The starting design was a 64-residue minibinder that lay across helices and strands of its target, a histidine kinase from Rhizobiaceae. All structures and binding effects described here were predicted by computation, and none was measured.

Target sequence: MAKGEATGTNPAAMSAEELRKKALELKLAEMEREDKIKSREAKKHSEFVEDFFRKHIGDDERAVIRRVVTKAAADGKFEAMVYSFPSSFCTDSGRAINNNLQGWQNTLQGKAKEVYELFETVGRPQGYTLKAVVINYPGGMPGDIGFFLGWEPPLE

Starting binder sequence: MKVKLVLEDENGKKYLMAEIEINAGYVSEELLKQILSAFVPEDSEDFKEYLEEFRKEKEEFENQ

The two are predicted to dock like this:
Amino acid sequence: MAKGEATGTNPAAMSAEELRKKALELKLAEMEREDKIKSREAKKHSEFVEDFFRKHIGDDERAVIRRVVTKAAADGKFEAMVYSFPSSFCTDSGRAINNNLQGWQNTLQGKAKEVYELFETVGRPQGYTLKAVVINYPGGMPGDIGFFLGWEPPLE
Amino acid sequence: MKVKLVLEDENGKKYLMAEIEINAGYVSEELLKQILSAFVPEDSEDFKEYLEEFRKEKEEFENQ
């Protein structure tokens, strides 16, 4: 077809080479955007892991536990989930908790270990109980672990 | 994400009674629901909005 009309006199008309260059530029921009999104998500993931393993349970988190327990008790319940974390954060990936093995407390790390220690020092002397349970199985594998604080009076 | 407990008096004046930060990266949806029920009614629009926000944040972590 007439090349002179396509190449020089109308900036809105693009050659096949210009179209391929623009398409490549758009594809590269899309790839960069996707990489940026993945990098941002990986940074968020790294930040929550650092929070869990290096930071401590604060007064705000303790207040949340108290409020959850108070609400559950007001609703007539005798237990409530007060903490949760991925099974992968245990030294054994949750195996001891999942199989009800003795010494499961020794597999805890980071904030989960601190919550357990808070229970032993404050909760248990006040008559509370604590159990650790795998609460979901995505793809058939242990997922999240929940700590359940109980206050049911003994029936014995 | 941030969850707020707000009380409103007879004159419509609002008071922020509590505010907490929830880290979707390690908190389970089950724990989130337990916490939310202590701050807002389960049938409220706020409950639904918080739950949707959490699920979006959780997906971002799990898609890595």
């Amino acid at each position: 077809m007439a090349k002179g009309e396509a190449t020089g006199t109308n900036p809105a008309a693009m050659s096949a080479e210009e179209l391929r260059k623009k398409a490549l530029e758009l594809k590269l921009a899309e790839m960069e955007r996707e990489d940026k999104i993945k990098s941002r998500e990986a940074k968020k993931h790294s930040e929550f892991v650092e929070d869990f393993f290096r930071k401590h349970i604060g007064d705000d988190e303790r207040a949340v536990i108290r409020r959850v327990v108070t609400k559950a008790a007001a609703d007539g319940k005798f237990e409530a989930m007060v903490y949760s974390f991925p099974s992968s954060f245990c030294t054994d990936s949750g195996r001891a908790i999942n199989n009800n093995l003795q010494g499961w407390q020794n597999t805890l790390q980071g904030k989960a270990k601190e919550v357990y220690e808070l229970f032993e020092t404050v909760g248990r002397p006040q008559g509370y109980t604590l159990k650790a349970v795998v609460i979901n199985y995505p793809g058939g594998m242990p997922g999240d672990i929940g700590f359940f604080l109980g206050w049911e009076p003994p029936l014995e | 994400m941030k969850v707020k407990l707000v009380l409103e008096d007879e004159n419509g004046k609002k008071y922020l009674m509590a505010e907490i930060e929830i880290n979707a990266g390690y908190v389970s949806e089950e724990l989130l629901k337990q916490i939310l029920s202590a701050f807002v009614p389960e049938d409220s629009e706020d409950f639904k909005e918080y739950l949707e926000e959490f699920r979006k944040e959780k997906e971002e972590f799990e898609n890595q």

The binder's first helix set L31 against the target strand from M81 to S84, and Q34, I35, A38 and F39 along the target helix bearing V64, R67, V68 and K71. In the preceding loop, Y26 hydrogen-bonded to target D51 and K111. The second helix met target E41, K44, H45 and F48. Each variant carried binder mutations made on the template, meaning the best design so far.

Y26H with F39G was computed to be unfavorable. No reliable pose emerged. Histidine may have been too short for the tyrosine's hydrogen bonds, and glycine removed a ring that had rested on target R67, so either mutation could have been responsible.

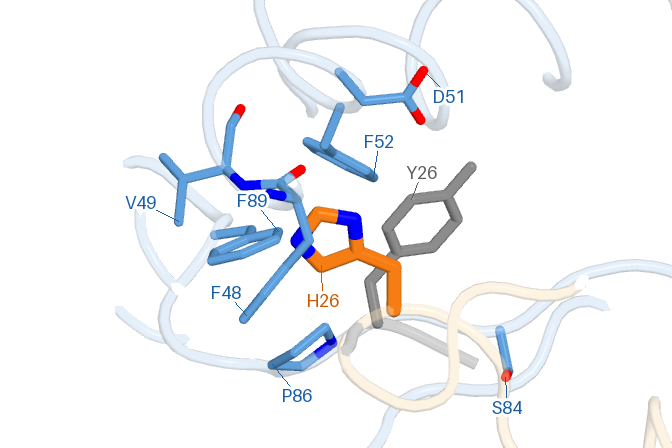
Y26H overlaid on the template's pose near target D51, F52 and P86, with the old side chain gray, the new one orange and target residues blue. Only one of the repeated predictions is pictured each time, with dashes for its possible hydrogen bonds; the text follows the consensus of the predictions, so the two can differ.

L31R made the design less likely to bind, by the model. The complex could not be placed with confidence. Leucine had covered target M81 through S84, a largely nonpolar patch that probably offered little compensation for burying a charge.

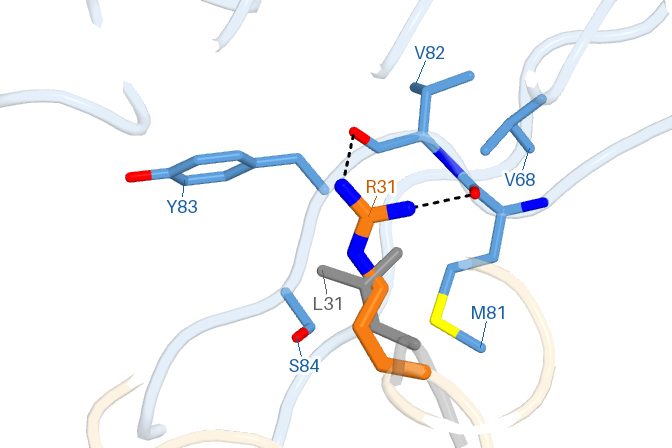
L31R beside target M81, V82, Y83 and S84.

A38D was computed to be strongly unfavorable. Alanine had nestled against target R67, V68 and K71, with its backbone hydrogen-bonded to R67. The variant had no dependable pose, but the site may have been too snug for a carboxylate despite the positive charges nearby.

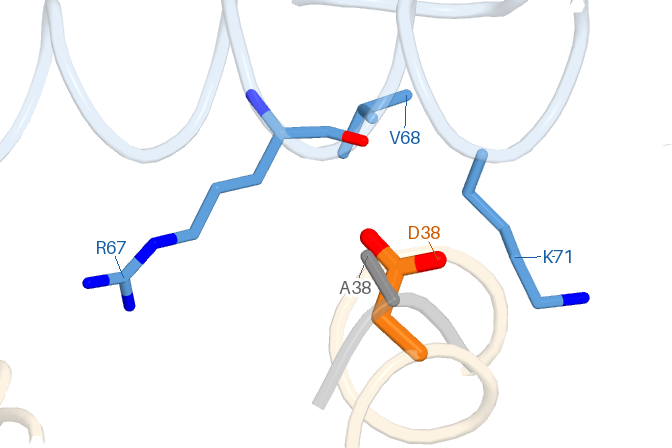
A38D beside target R67, V68 and K71.

With V27T and L31T, the model found binding far less likely. Binder V27 had only grazed target S84, whereas L31 had spanned four strand residues. That made the smaller, more polar threonine at 31 the likelier cause, although the pose was uncertain and the mutations were not separated.

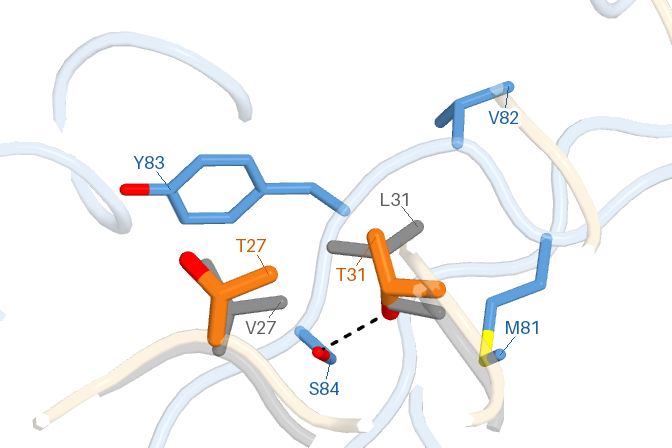
L31T and V27T near target M81 through S84.

The combination of V27Y, L31F and F61L was computed to be strongly favorable, and it became the template. Binder Y27 reached farther than valine, packing on target Y83 and hydrogen-bonding to target E61. Binder F31 kept the strand contacts, while L61 lay against target K44 and F48. Elsewhere, hydrogen bonds formed to target N136 and M81, and one to S84 was lost. The added reach at 27 plausibly helped, but no mutation could be credited alone.

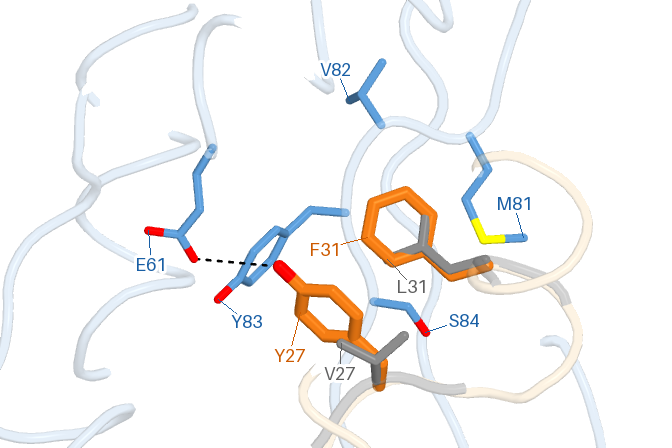
L31F and V27Y with target E61 and M81 through S84.

A variant carrying E19K and Y26T was less likely to bind, by the model. Binder K19 only brushed target D60. Threonine at 26 still touched target F48 and F89 but gave up D51, F52 and P86, suggesting that a short hydroxyl side chain could not stand in for tyrosine. Binder Y27 also lost its hydrogen bond.

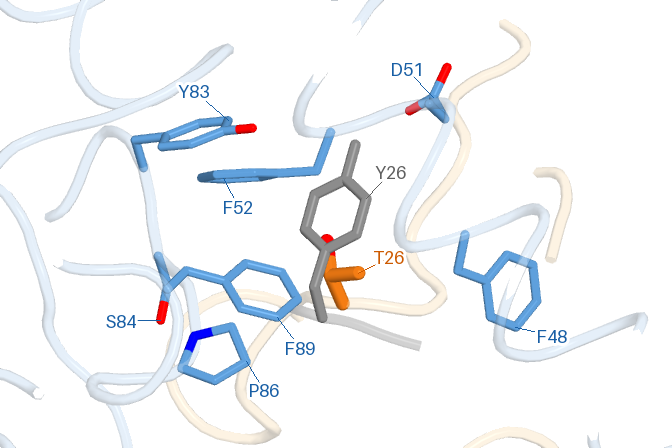
Y26T among target F48, D51, F52, P86 and F89.

Y27W with F31L was computed to be favorable and was carried forward. Tryptophan lost the hydrogen bond to target E61 and only skimmed Y83 and S84, so that bond was apparently dispensable. The restored leucine covered the same four residues as phenylalanine. Binder E30, Q34 and I35 gained packing on target M81, A80 and V68, respectively, perhaps reflecting a better-seated first helix.

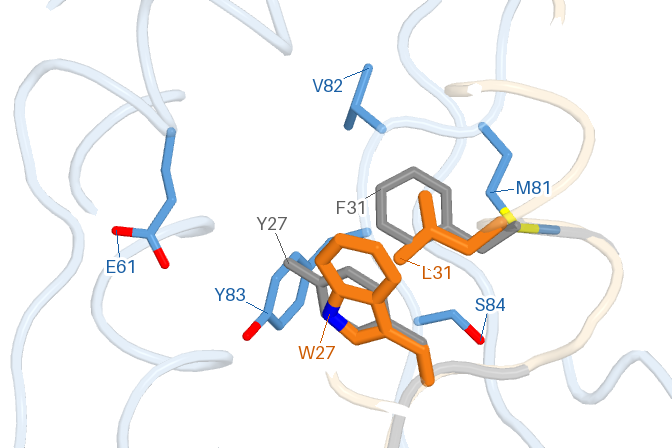
F31L and Y27W with target E61 and M81 through S84.

Y26L and E30F together left the design far less likely to bind, by the model. No trustworthy pose was found. Leucine could not supply the tyrosine's hydrogen bonds to target D51 and K111, though a bulky ring replacing binder E30 beside target M81 and I135 may also have contributed.

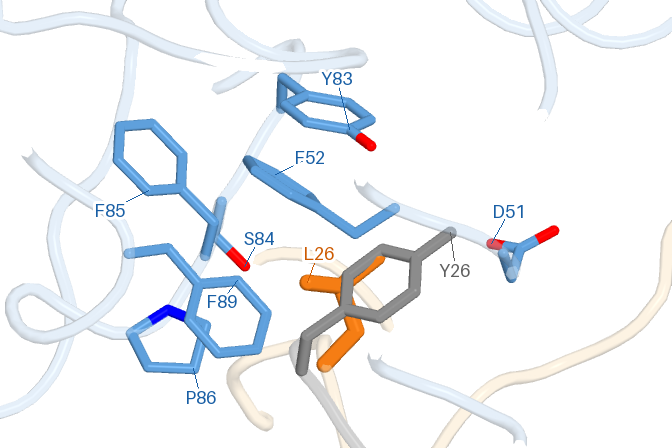
Y26L near target D51, F52, P86 and F89.

The triple mutation A24L, E57V and E60R was computed to be highly unfavorable. Binder R60 turned a like-charge approach to target E41 into a salt bridge, but V57 lost the bridge to target K44, and binder L24 made no lasting contact. Binder Y26 also lost its bond to target K111, and binder L61 its packing on K44. These losses seemingly outweighed the new charge pair.

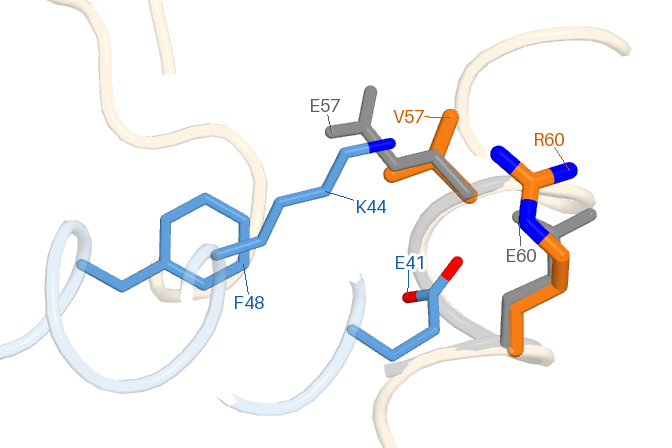
E60R and E57V with target E41, K44 and F48.

By the model, binding was much less likely with G25Y and E30M. Binder Y25 gained contacts with target H45, F48 and V49, while binder M30 kept the glutamate's packing partners. However, the second helix lost contacts with target K44 and H45. A large ring in place of glycine may have displaced that helix or strained the loop.

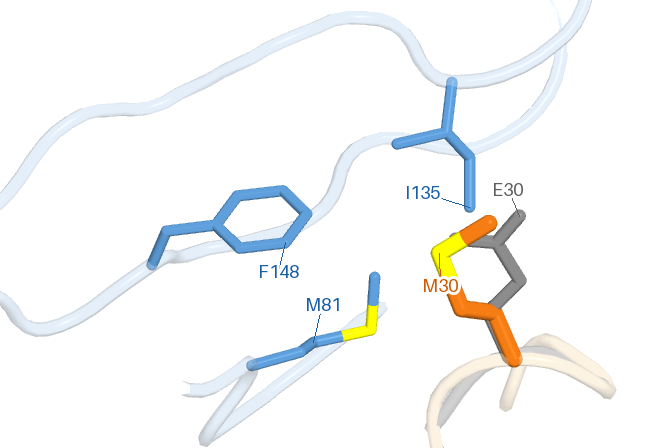
E30M beside target M81, I135 and F148.

I20M, W27I and S28Q were jointly computed to be very unfavorable. In the template, I20 had packed on target V64, and binder S28 had hydrogen-bonded to target S84. Glutamine may have been too long to preserve that bond, but without a reliable pose the cause remained open.

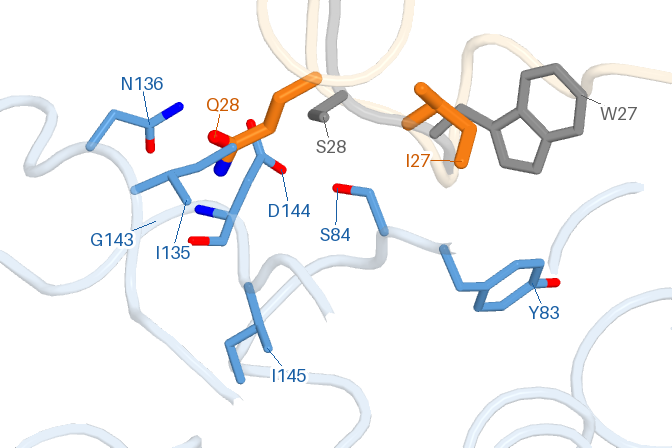
S28Q and W27I overlaid on the template's pose near target Y83, S84 and D144.

V40Y made the design more likely to bind, by the model, and this variant became the template. Neither side chain at this loop position made steady contact with the target. Binder L5, L7 and M17 nevertheless gained packing on target V64, R67 and A63, respectively, while binder I35 lost target V68. The effect was presumably indirect, perhaps through a shift of the binder's strands.

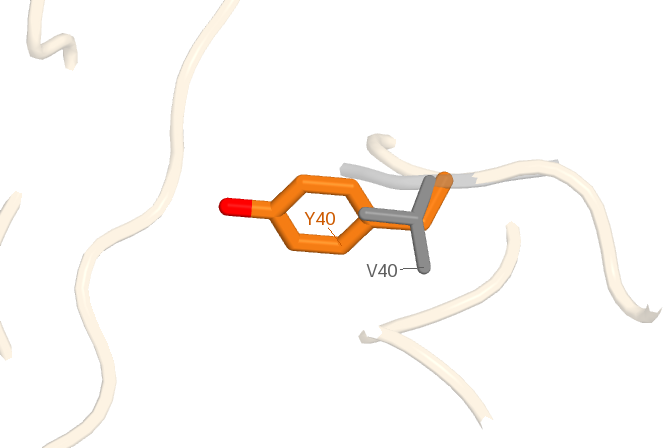
V40Y, with no target residue close enough to be drawn.

Combining L31F, I35Y and A38I was computed to be strongly unfavorable. Binder F31 added contact with target V64, and binder Y35 hydrogen-bonded to target R67, but position 38 lost its backbone bond to that arginine. The newly gained contacts of binder L5, L7 and M17 also disappeared. Three larger side chains on one helix may have propped the strands away from the target.

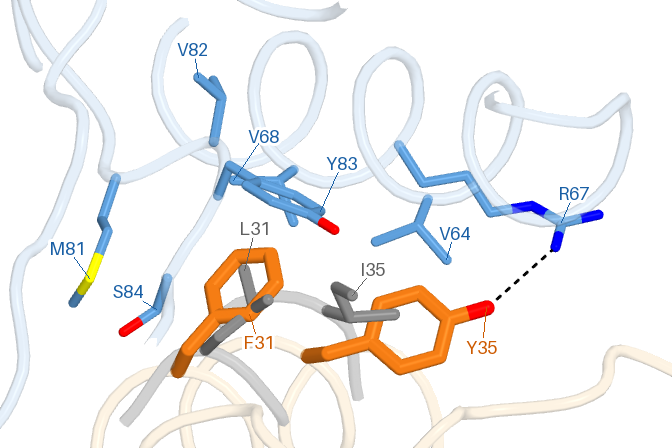
L31F and I35Y among target V64, R67, V68 and Y83.

The I20T, L31M and E60Q variant was less likely to bind, by the model. Methionine retained the leucine's contacts, and binder position 60 stayed marginal. Threonine at 20 gave up close packing on target D60 and V64, so the loss of nonpolar surface there was a plausible cause.

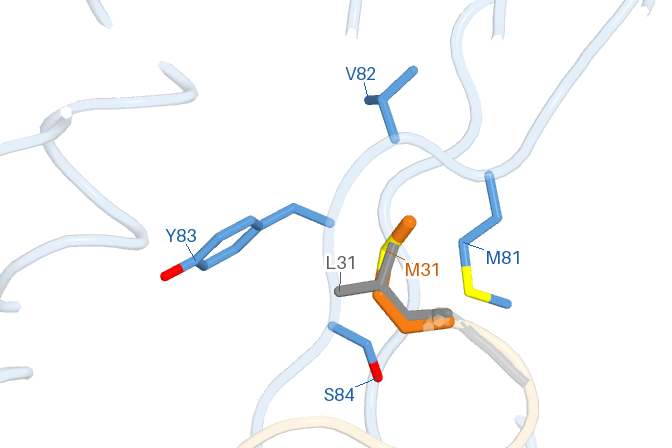
L31M against target M81 through S84.

G25K paired with E60Q was computed to be unfavorable. Lysine scarcely reached target P86, and glutamine made no steady contact. Binder Y26 lost both hydrogen bonds and N23 left target F48, as though replacing glycine had disturbed the loop, although E60Q could not be excluded.

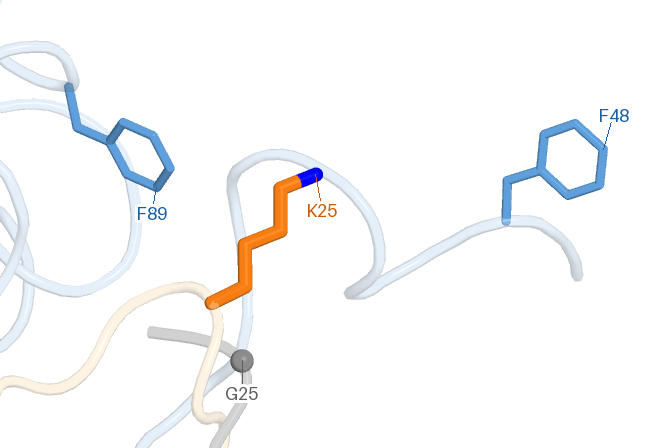
G25K near target F48 and F89.

E19Y with Y26M lowered the modelled likelihood of binding. Binder Y19 found no stable partner, and I20 lost its packing on target D60 and V64. Methionine at 26 kept only target F48, probably because a flexible, nonpolar chain could replace neither the ring nor its hydroxyl.

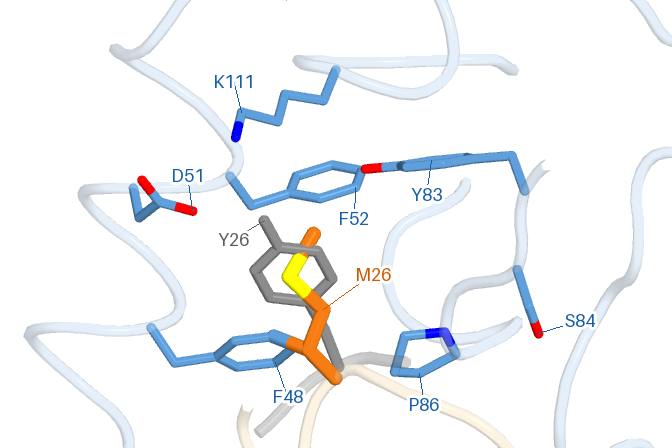
Y26M among target F48, D51, F52, P86 and K111.

The best design overall carried V27W, V40Y and F61L relative to the start and was far more likely to bind, by the model.

Final binder sequence: MKVKLVLEDENGKKYLMAEIEINAGYWSEELLKQILSAFYPEDSEDFKEYLEEFRKEKEELENQ

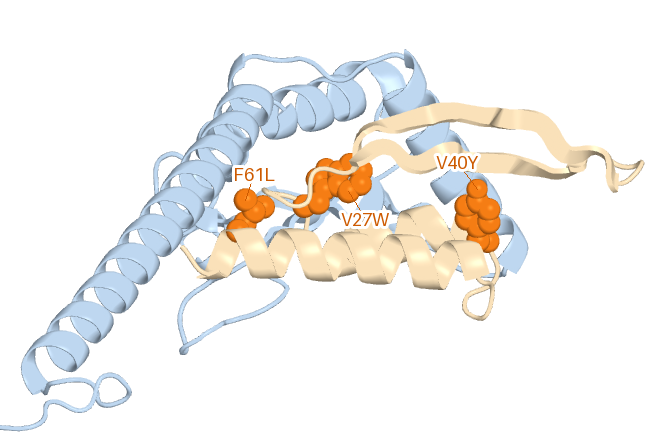
The whole final complex, with the target pale blue, the binder pale orange and side chains that differ from the start as orange spheres.

The predictions favored a tyrosine at binder position 26, with its ring against target F48, F52, P86 and F89 and hydrogen bonds to D51 and K111. They favored a hydrophobic residue at 31 on the target strand, leucine in the best design, and a small alanine at 38 against target R67, V68 and K71. Binder I20, I35 and F39 supplied nonpolar cover for target V64, binder S28 bonded to target S84, and binder E57 and L61 held target K44. Aromatic residues at 27 accompanied gains, and tyrosine at 40 helped without steady contact of its own.

The predictions disfavored charge at 31 or 38 and, with the caution owed to combined mutations, replacing Y26, enlarging G25 or adding bulk at several places on the first helix. New contacts that came at the expense of these existing ones tended to leave a design less likely to bind, by the model.